# Minibinder variants against the mouse LRP10 CUB domain

The target was the CUB domain of mouse low-density lipoprotein receptor-related protein 10 (LRP10).

Target sequence: CEAPPAVLSEVQGTLQRPLGRDSRSSPANCTWVILGSKDQTVTVRFQKLHLACGSEHLILHSPLQPPISLCEAPSGPLQLPGGNVTITYSYAGARAPMGQGFLLTYSQD

Starting binder sequence: HEKHRIYYTVQQIWKQALEIQLTFLRQDLNNLKIQYKKAKKKGKKKKAKELKEKIQDIKNFIKFIENQLKSAIIMIIKAYLYLKKHQ

This is the structural model for those sequences.
Amino acid sequence: CEAPPAVLSEVQGTLQRPLGRDSRSSPANCTWVILGSKDQTVTVRFQKLHLACGSEHLILHSPLQPPISLCEAPSGPLQLPGGNVTITYSYAGARAPMGQGFLLTYSQD
Amino acid sequence: HEKHRIYYTVQQIWKQALEIQLTFLRQDLNNLKIQYKKAKKKGKKKKAKELKEKIQDIKNFIKFIENQLKSAIIMIIKAYLYLKKHQ
Repeated sequence: CEAPPAVLSEVQGTLQRPLGRDSRSSPANCTWVILGSKDQTVTVRFQKLHLACGSEHLILHSPLQPPISLCEAPSGPLQLPGGNVTITYSYAGARAPMGQGFLLTYSQD
Repeated sequence: HEKHRIYYTVQQIWKQALEIQLTFLRQDLNNLKIQYKKAKKKGKKKKAKELKEKIQDIKNFIKFIENQLKSAIIMIIKAYLYLKKHQ
């Protein structure tokens, strides 16, 4: 995961649990930023969300609602209104995470 | 100059994301401490040991995030000064 957040420039895309360069080292903290105007809403759909509740978190935040912390799939798509959206993956454990990960798609309109 | 304004905005958003994350982590820590006390009172030694490990992991992670927050603040200040100097 990158020290400055990754800025997502596409109007739609896919994110998944980071693989790799720090797979041995915990903790992990990754932030993606979707820049937008106040009139724009981001829709997030999950193909997979199975994180280790209590140690792995996916946090979704937009300006017009409280932040949402998830570890398992919600019942349907999530709407994130009000412009700038952050998506943060974190893992607080000292060992490899036990959850199966996440795979989401987002679209901005 | 526009690239620097975007960078400044993104760093401010990152700072806010870190602050939100700390709020959730501190709540999780408090909840784990309560669960740990209950498990010890009930004599559930295996559960208490697992909770103690989770508590230590979250404490270490909070410190890690707090250090990242310090870095974000420094980056915001540097970006602000650059923009002020080159206006």

Every structure and binding outcome here was computed, and none was measured.

## 1. D57E

The D57E mutant scored level with the starting design, which remained the running best. On the binder's second helix, D57 had only grazed target A92, G93 and A94. The longer glutamate settled against G93, but binder F64 lost its contact with target P27.

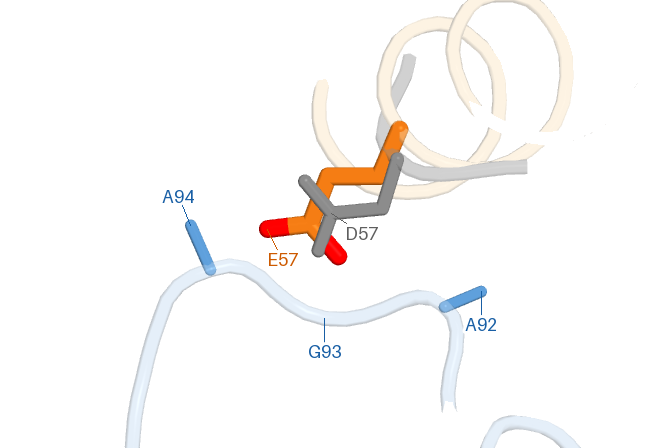
D57E beside target A92, G93 and A94, with the old side chain in gray, the new one in orange and target residues in blue. Throughout, dashed lines are the polar contacts of just the one model drawn; only those that persist from model to model count as bonds in the text.

## 2. K54R

K54R increased predicted affinity, and this mutant became the running best. On helix 2, K54 had made no lasting contact with the target, whereas arginine brushed target G54. Binder F64 again left target P27. So faint a new contact does not explain the gain.

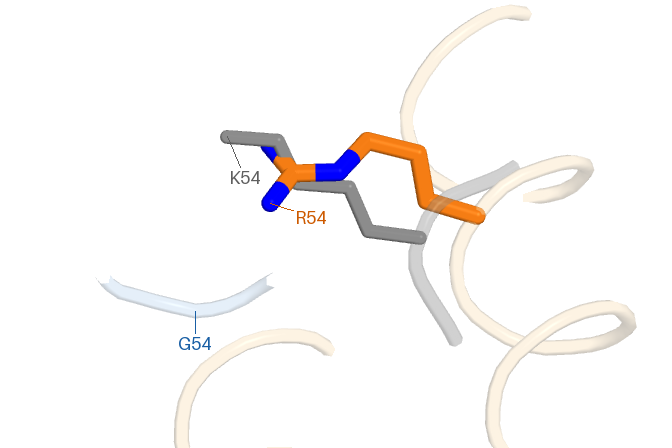
K54R shown with target G54.

## 3. L25K

The L25K mutant scored below the running best. The helix 1 leucine had lightly touched target H57, while lysine skimmed G54, S55, H57 and S90 without settling on any, and binder F64 regained target P27. A charge at this site may have paid a desolvation cost with no partner to compensate.

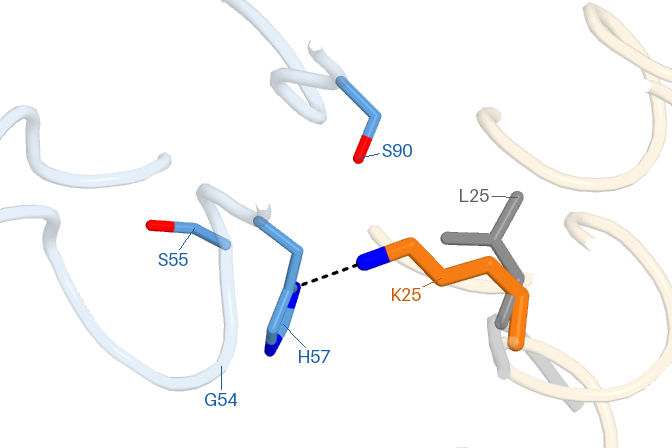
L25K among target G54, S55, H57 and S90.

## 4. V10N

With V10N, predicted affinity decreased sharply. The helix 1 valine had rested against target V7 and L35, and the mutant could not be placed on the target with confidence. A polar amide probably suited this hydrophobic patch poorly.

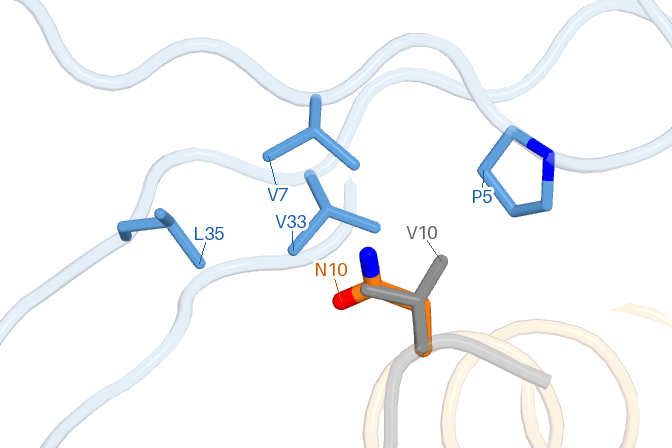
V10N with target P5, V7, V33 and L35.

## 5. L18K+Q21R

L18K+Q21R was predicted to bind far worse than the running best. On helix 1, L18 had scarcely reached target N29, while Q21 had hydrogen-bonded to N29 and S90 and lain against I59. No reliable complex emerged for the mutant. Disruption of the glutamine's bonds is a plausible cause, but neither substitution was tested alone.

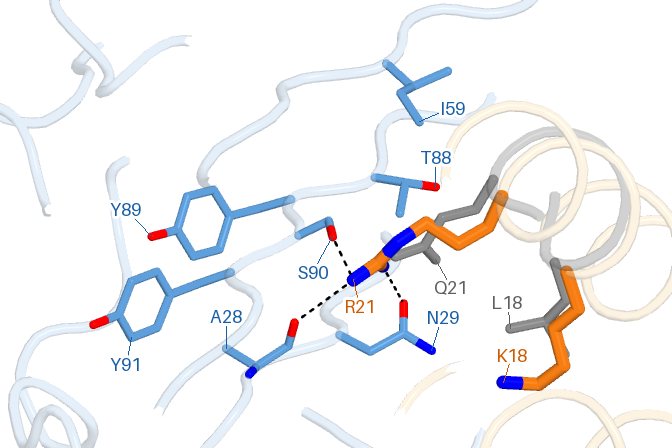
L18K+Q21R with target residues including N29, I59 and S90.

## 6. I20L

I20L scored far below the running best. Like the isoleucine it replaced on helix 1, leucine sat against target H61 and P67, and the only contact lost was that of binder V10 with target L35. The different branching may have shifted the helix, although the contacts hardly account for so large a drop.

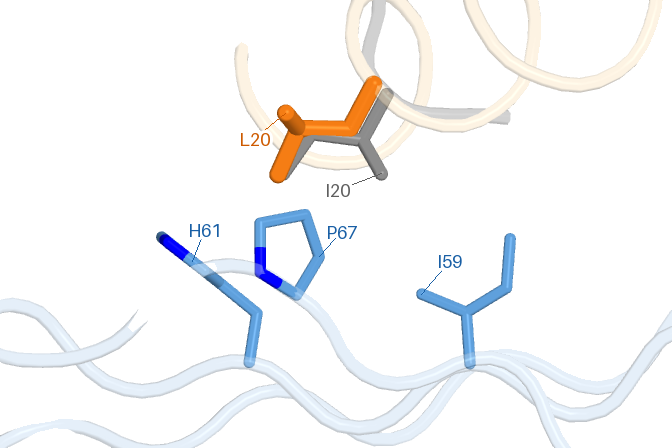
I20L next to target I59, H61 and P67.

## 7. F24I

The F24I mutant was inferior to the running best by the score. The aromatic ring on helix 1 had covered target I59, P67 and S69. Isoleucine kept I59 and reached H57 but gave up the other two, apparently an unfavorable exchange in this background.

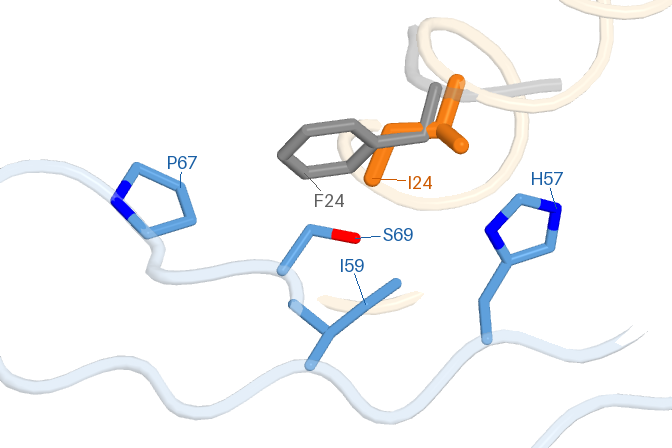
F24I with target H57, I59, P67 and S69.

## 8. V10F+F24Y

Predicted affinity decreased greatly with V10F+F24Y. Binder V10 had contacted target V7 and L35, and binder F24 had contacted target I59, P67 and S69, but the mutant had no trustworthy binding mode. Both substitutions added bulk, so either could have crowded the interface; their effects could not be separated.

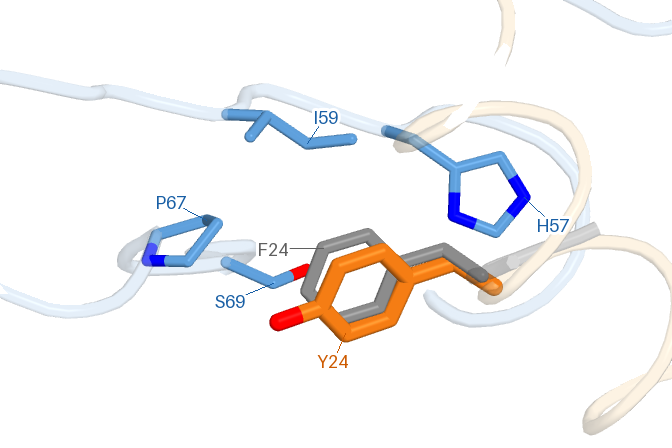
The F24Y substitution beside target H57, I59, P67 and S69.

## 9. I20Q

I20Q left predicted affinity about unchanged and was not kept. Glutamine only grazed target H61 and P67, where isoleucine had fitted closely. Binder F24 lost target I59 and S69, and binder D28 lost its hydrogen bond to target H57. In return, binder V10 gained target V33, and binder F64 gained target P27 and A28. These changes may have offset one another. Since glutamine was tolerated and leucine was not, hydrophobicity alone did not describe this position.

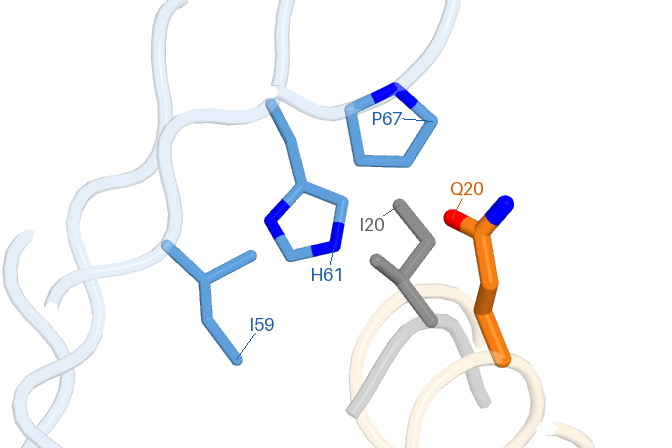
I20Q near target I59, H61 and P67.

## 10. I58H

The I58H mutant was predicted to bind better and became the running best, now carrying K54R+I58H. On helix 2, isoleucine had made only glancing contact with target G54. Histidine hydrogen-bonded to the G54 backbone and lay against target S55 and A92. Its flat, polar ring probably suited these loops, where small residues leave the backbone accessible.

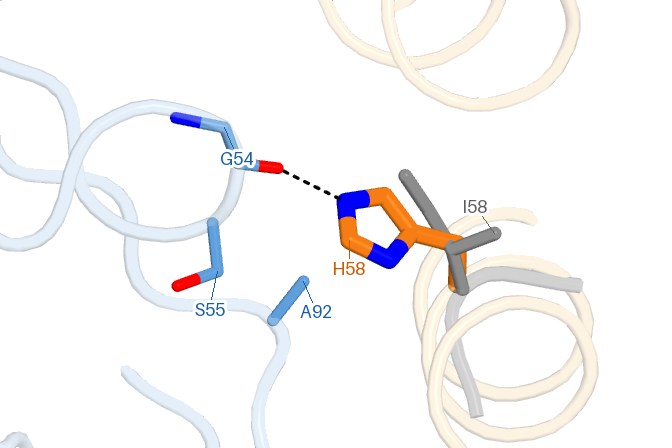
I58H with target G54, S55 and A92.

## 11. H58Q

H58Q scored about the same as the running best, so histidine stayed. Glutamine lost the bond to target G54 and the contact with S55, retaining just a light touch on A92, and binder F61 lost target A28. The contacts did not explain the tie, which suggested that the backbone bond was dispensable.

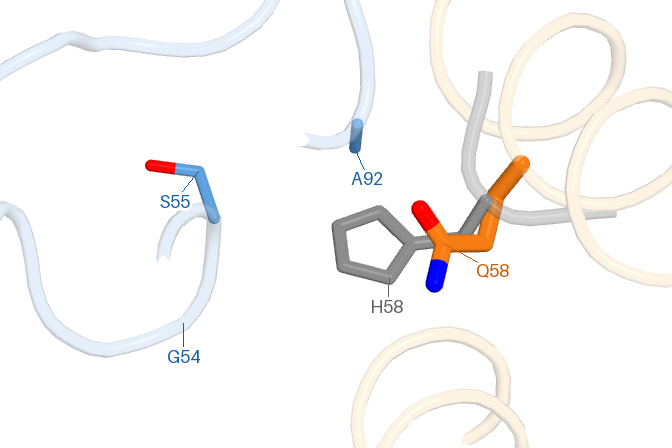
H58Q beside target G54, S55 and A92.

## 12. F61I

F61I made no clear difference to predicted affinity and was not carried forward. The helix 2 phenylalanine had spanned target P27, A28, Y91 and A92, of which isoleucine kept only P27. Binder Q21 traded packing against target S90 for T88, while binder L25 and D57 gained target H57 and A92, respectively. Those contacts may have made up for the missing ring.

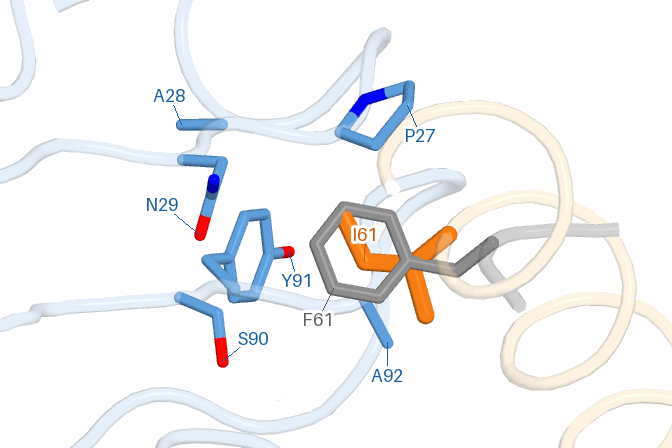
F61I with target residues including P27, A28, Y91 and A92.

## 13. I13L+F24I

I13L+F24I scored above the running best and replaced it, adding both substitutions to K54R+I58H. On helix 1, leucine at position 13 kept target N84 but lost V33. Isoleucine at 24 again exchanged target P67 and S69 for H57 while holding I59. Elsewhere, binder D57 gained a hydrogen bond to the backbone of target A94, and binder A17 lost its packing against target T86.

F24I alone had lowered predicted affinity in mutant 7. Either I13L outweighed that cost or the effect of F24I depended on its background, which now also included H58; no mutant distinguished these possibilities.

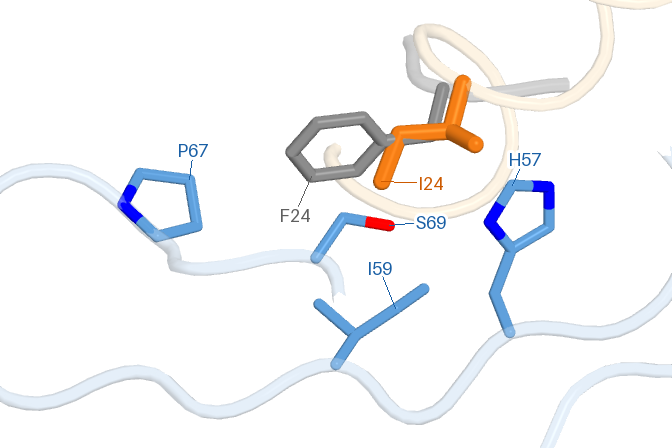
The F24I substitution near target H57, I59, P67 and S69.

## 14. A17Q+D28I

A17Q+D28I decreased predicted affinity. On helix 1, A17 had been in loose contact with target T31, T86 and T88, and glutamine formed hydrogen bonds to T86, T88 and the I59 backbone. Binder D28 had bonded to target H57 and rested on G54, both of which isoleucine merely brushed. Binder Q21 and I24 also lost packing against target S90 and H57, respectively, and binder D57 lost its bond to target A94. The new bonds apparently did not repay these losses, though neither substitution could be blamed alone.

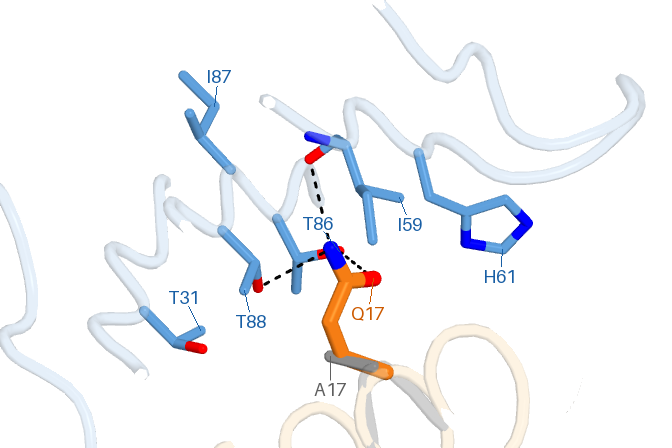
The A17Q substitution with target residues including T31, I59, T86 and T88.

## 15. Q68E

The Q68E mutant was on a par with the running best by the score and was not kept. The helix 2 glutamine had hydrogen-bonded to target N29, whereas glutamate found no consistent partner. That bond therefore seemed to contribute little.

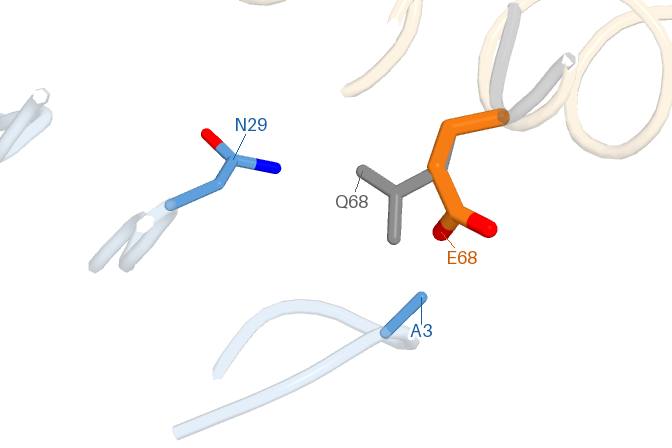
Q68E with target A3 and N29.

## 16. H58L

H58L was predicted to bind worse than the running best. Leucine gave up histidine's bond to target G54 and its contact with S55, and only just reached A92. Binder D57 lost its bond to target A94, while binder F61 gained target S90. Together with the earlier isoleucine and glutamine results, this suggested that branched aliphatic side chains fitted the site poorly.

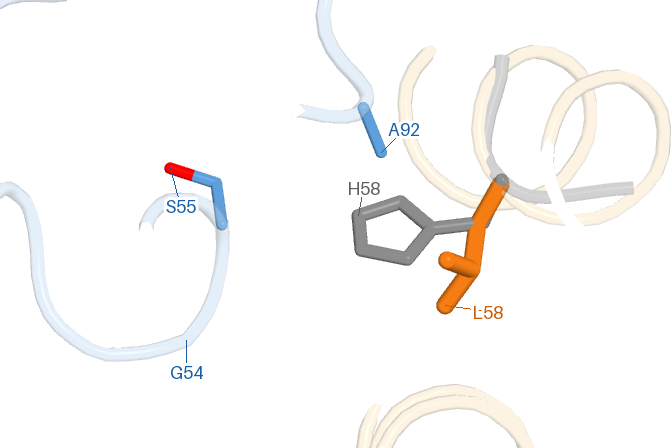
H58L next to target G54, S55 and A92.

## 17. L13I+Q21K

L13I+Q21K was far inferior to the running best by the score. The restored isoleucine regained target V33 alongside N84. Lysine at 21 still bonded to target N29 and lay against N29 and S90, but it lost the S90 hydrogen bond and the I59 contact. Binder V10, D28 and D57 lost their contacts with target L35, G54 and A94, respectively, while binder F61 gained target S90.

Lysine cannot both donate and accept hydrogen bonds as glutamine does, which may have mattered. However, the mutant also recreated the I13 and I24 pairing of mutant 7, so the cause remained unresolved.

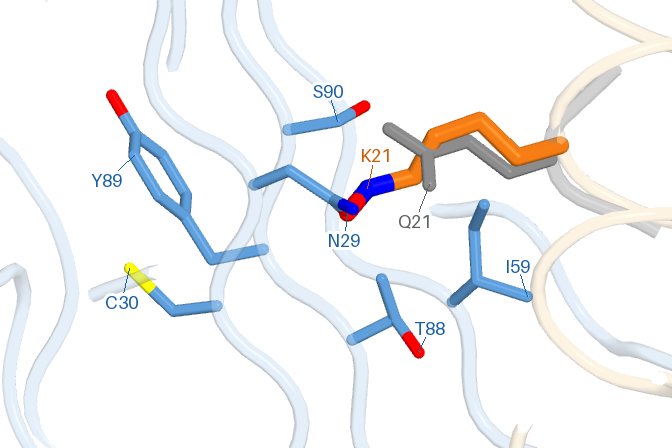
The Q21K substitution with target residues including N29, I59 and S90.

## 18. E53I+H58F

Predicted affinity held roughly steady with E53I+H58F, and the running best stayed as it was. Neither residue at position 53 of helix 2 engaged the target steadily. Phenylalanine at 58 preserved the packing against target S55 and A92 without the bond to G54, while binder D28 lost target G54 and binder D57 lost its bond to target A94. A flat ring may have been enough here, although a contribution from E53I could not be excluded.

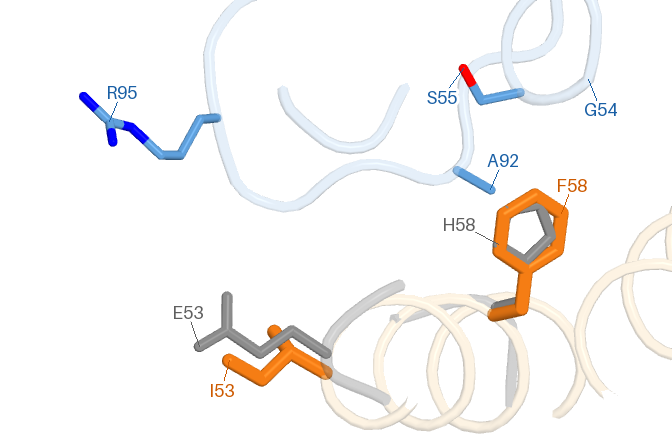
E53I+H58F with target G54, S55, A92 and R95.

## The final design and what the predictions favor

The best design overall was mutant 13, carrying I13L+F24I+K54R+I58H. It was predicted to bind far better than the start, and its interface was modelled with confidence.

Final binder sequence: HEKHRIYYTVQQLWKQALEIQLTILRQDLNNLKIQYKKAKKKGKKKKAKELKERIQDHKNFIKFIENQLKSAIIMIIKAYLYLKKHQ

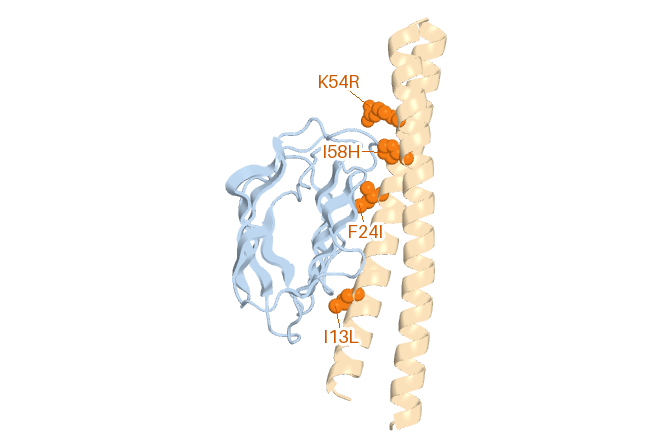
The final complex, with the target in pale blue, the binder in pale orange and side chains that differ from the start as orange spheres.

Helix 1 carried much of the modelled interface. Binder V10 met target P5, V7 and L35, with binder W14 on target P5 and T31 and binder L13 on target N84. Further along, binder Q16 and I20 shared target H61, binder Q21 bonded to target N29 and S90, and binder I24 and D28 engaged target H57. From helix 2, D57 and H58 bonded to backbone in the target's loops, while F61, I65 and Q68 gathered around target N29.

The predictions favor a small hydrophobic side chain at binder position 10, isoleucine or glutamine at 20, and leucine at 13 together with isoleucine at 24. They support keeping Q21 and D28, though these were changed only in double mutants. On helix 2 they favor arginine over lysine at 54 and histidine at 58, where glutamine and possibly phenylalanine serve about as well, and they tolerate D57E, F61I and Q68E. They argue against asparagine at 10, leucine at 20, lysine at 25 and branched aliphatic residues at 58. With less certainty, they also argue against a positive charge at 21 and against enlarging positions 10 and 24 together.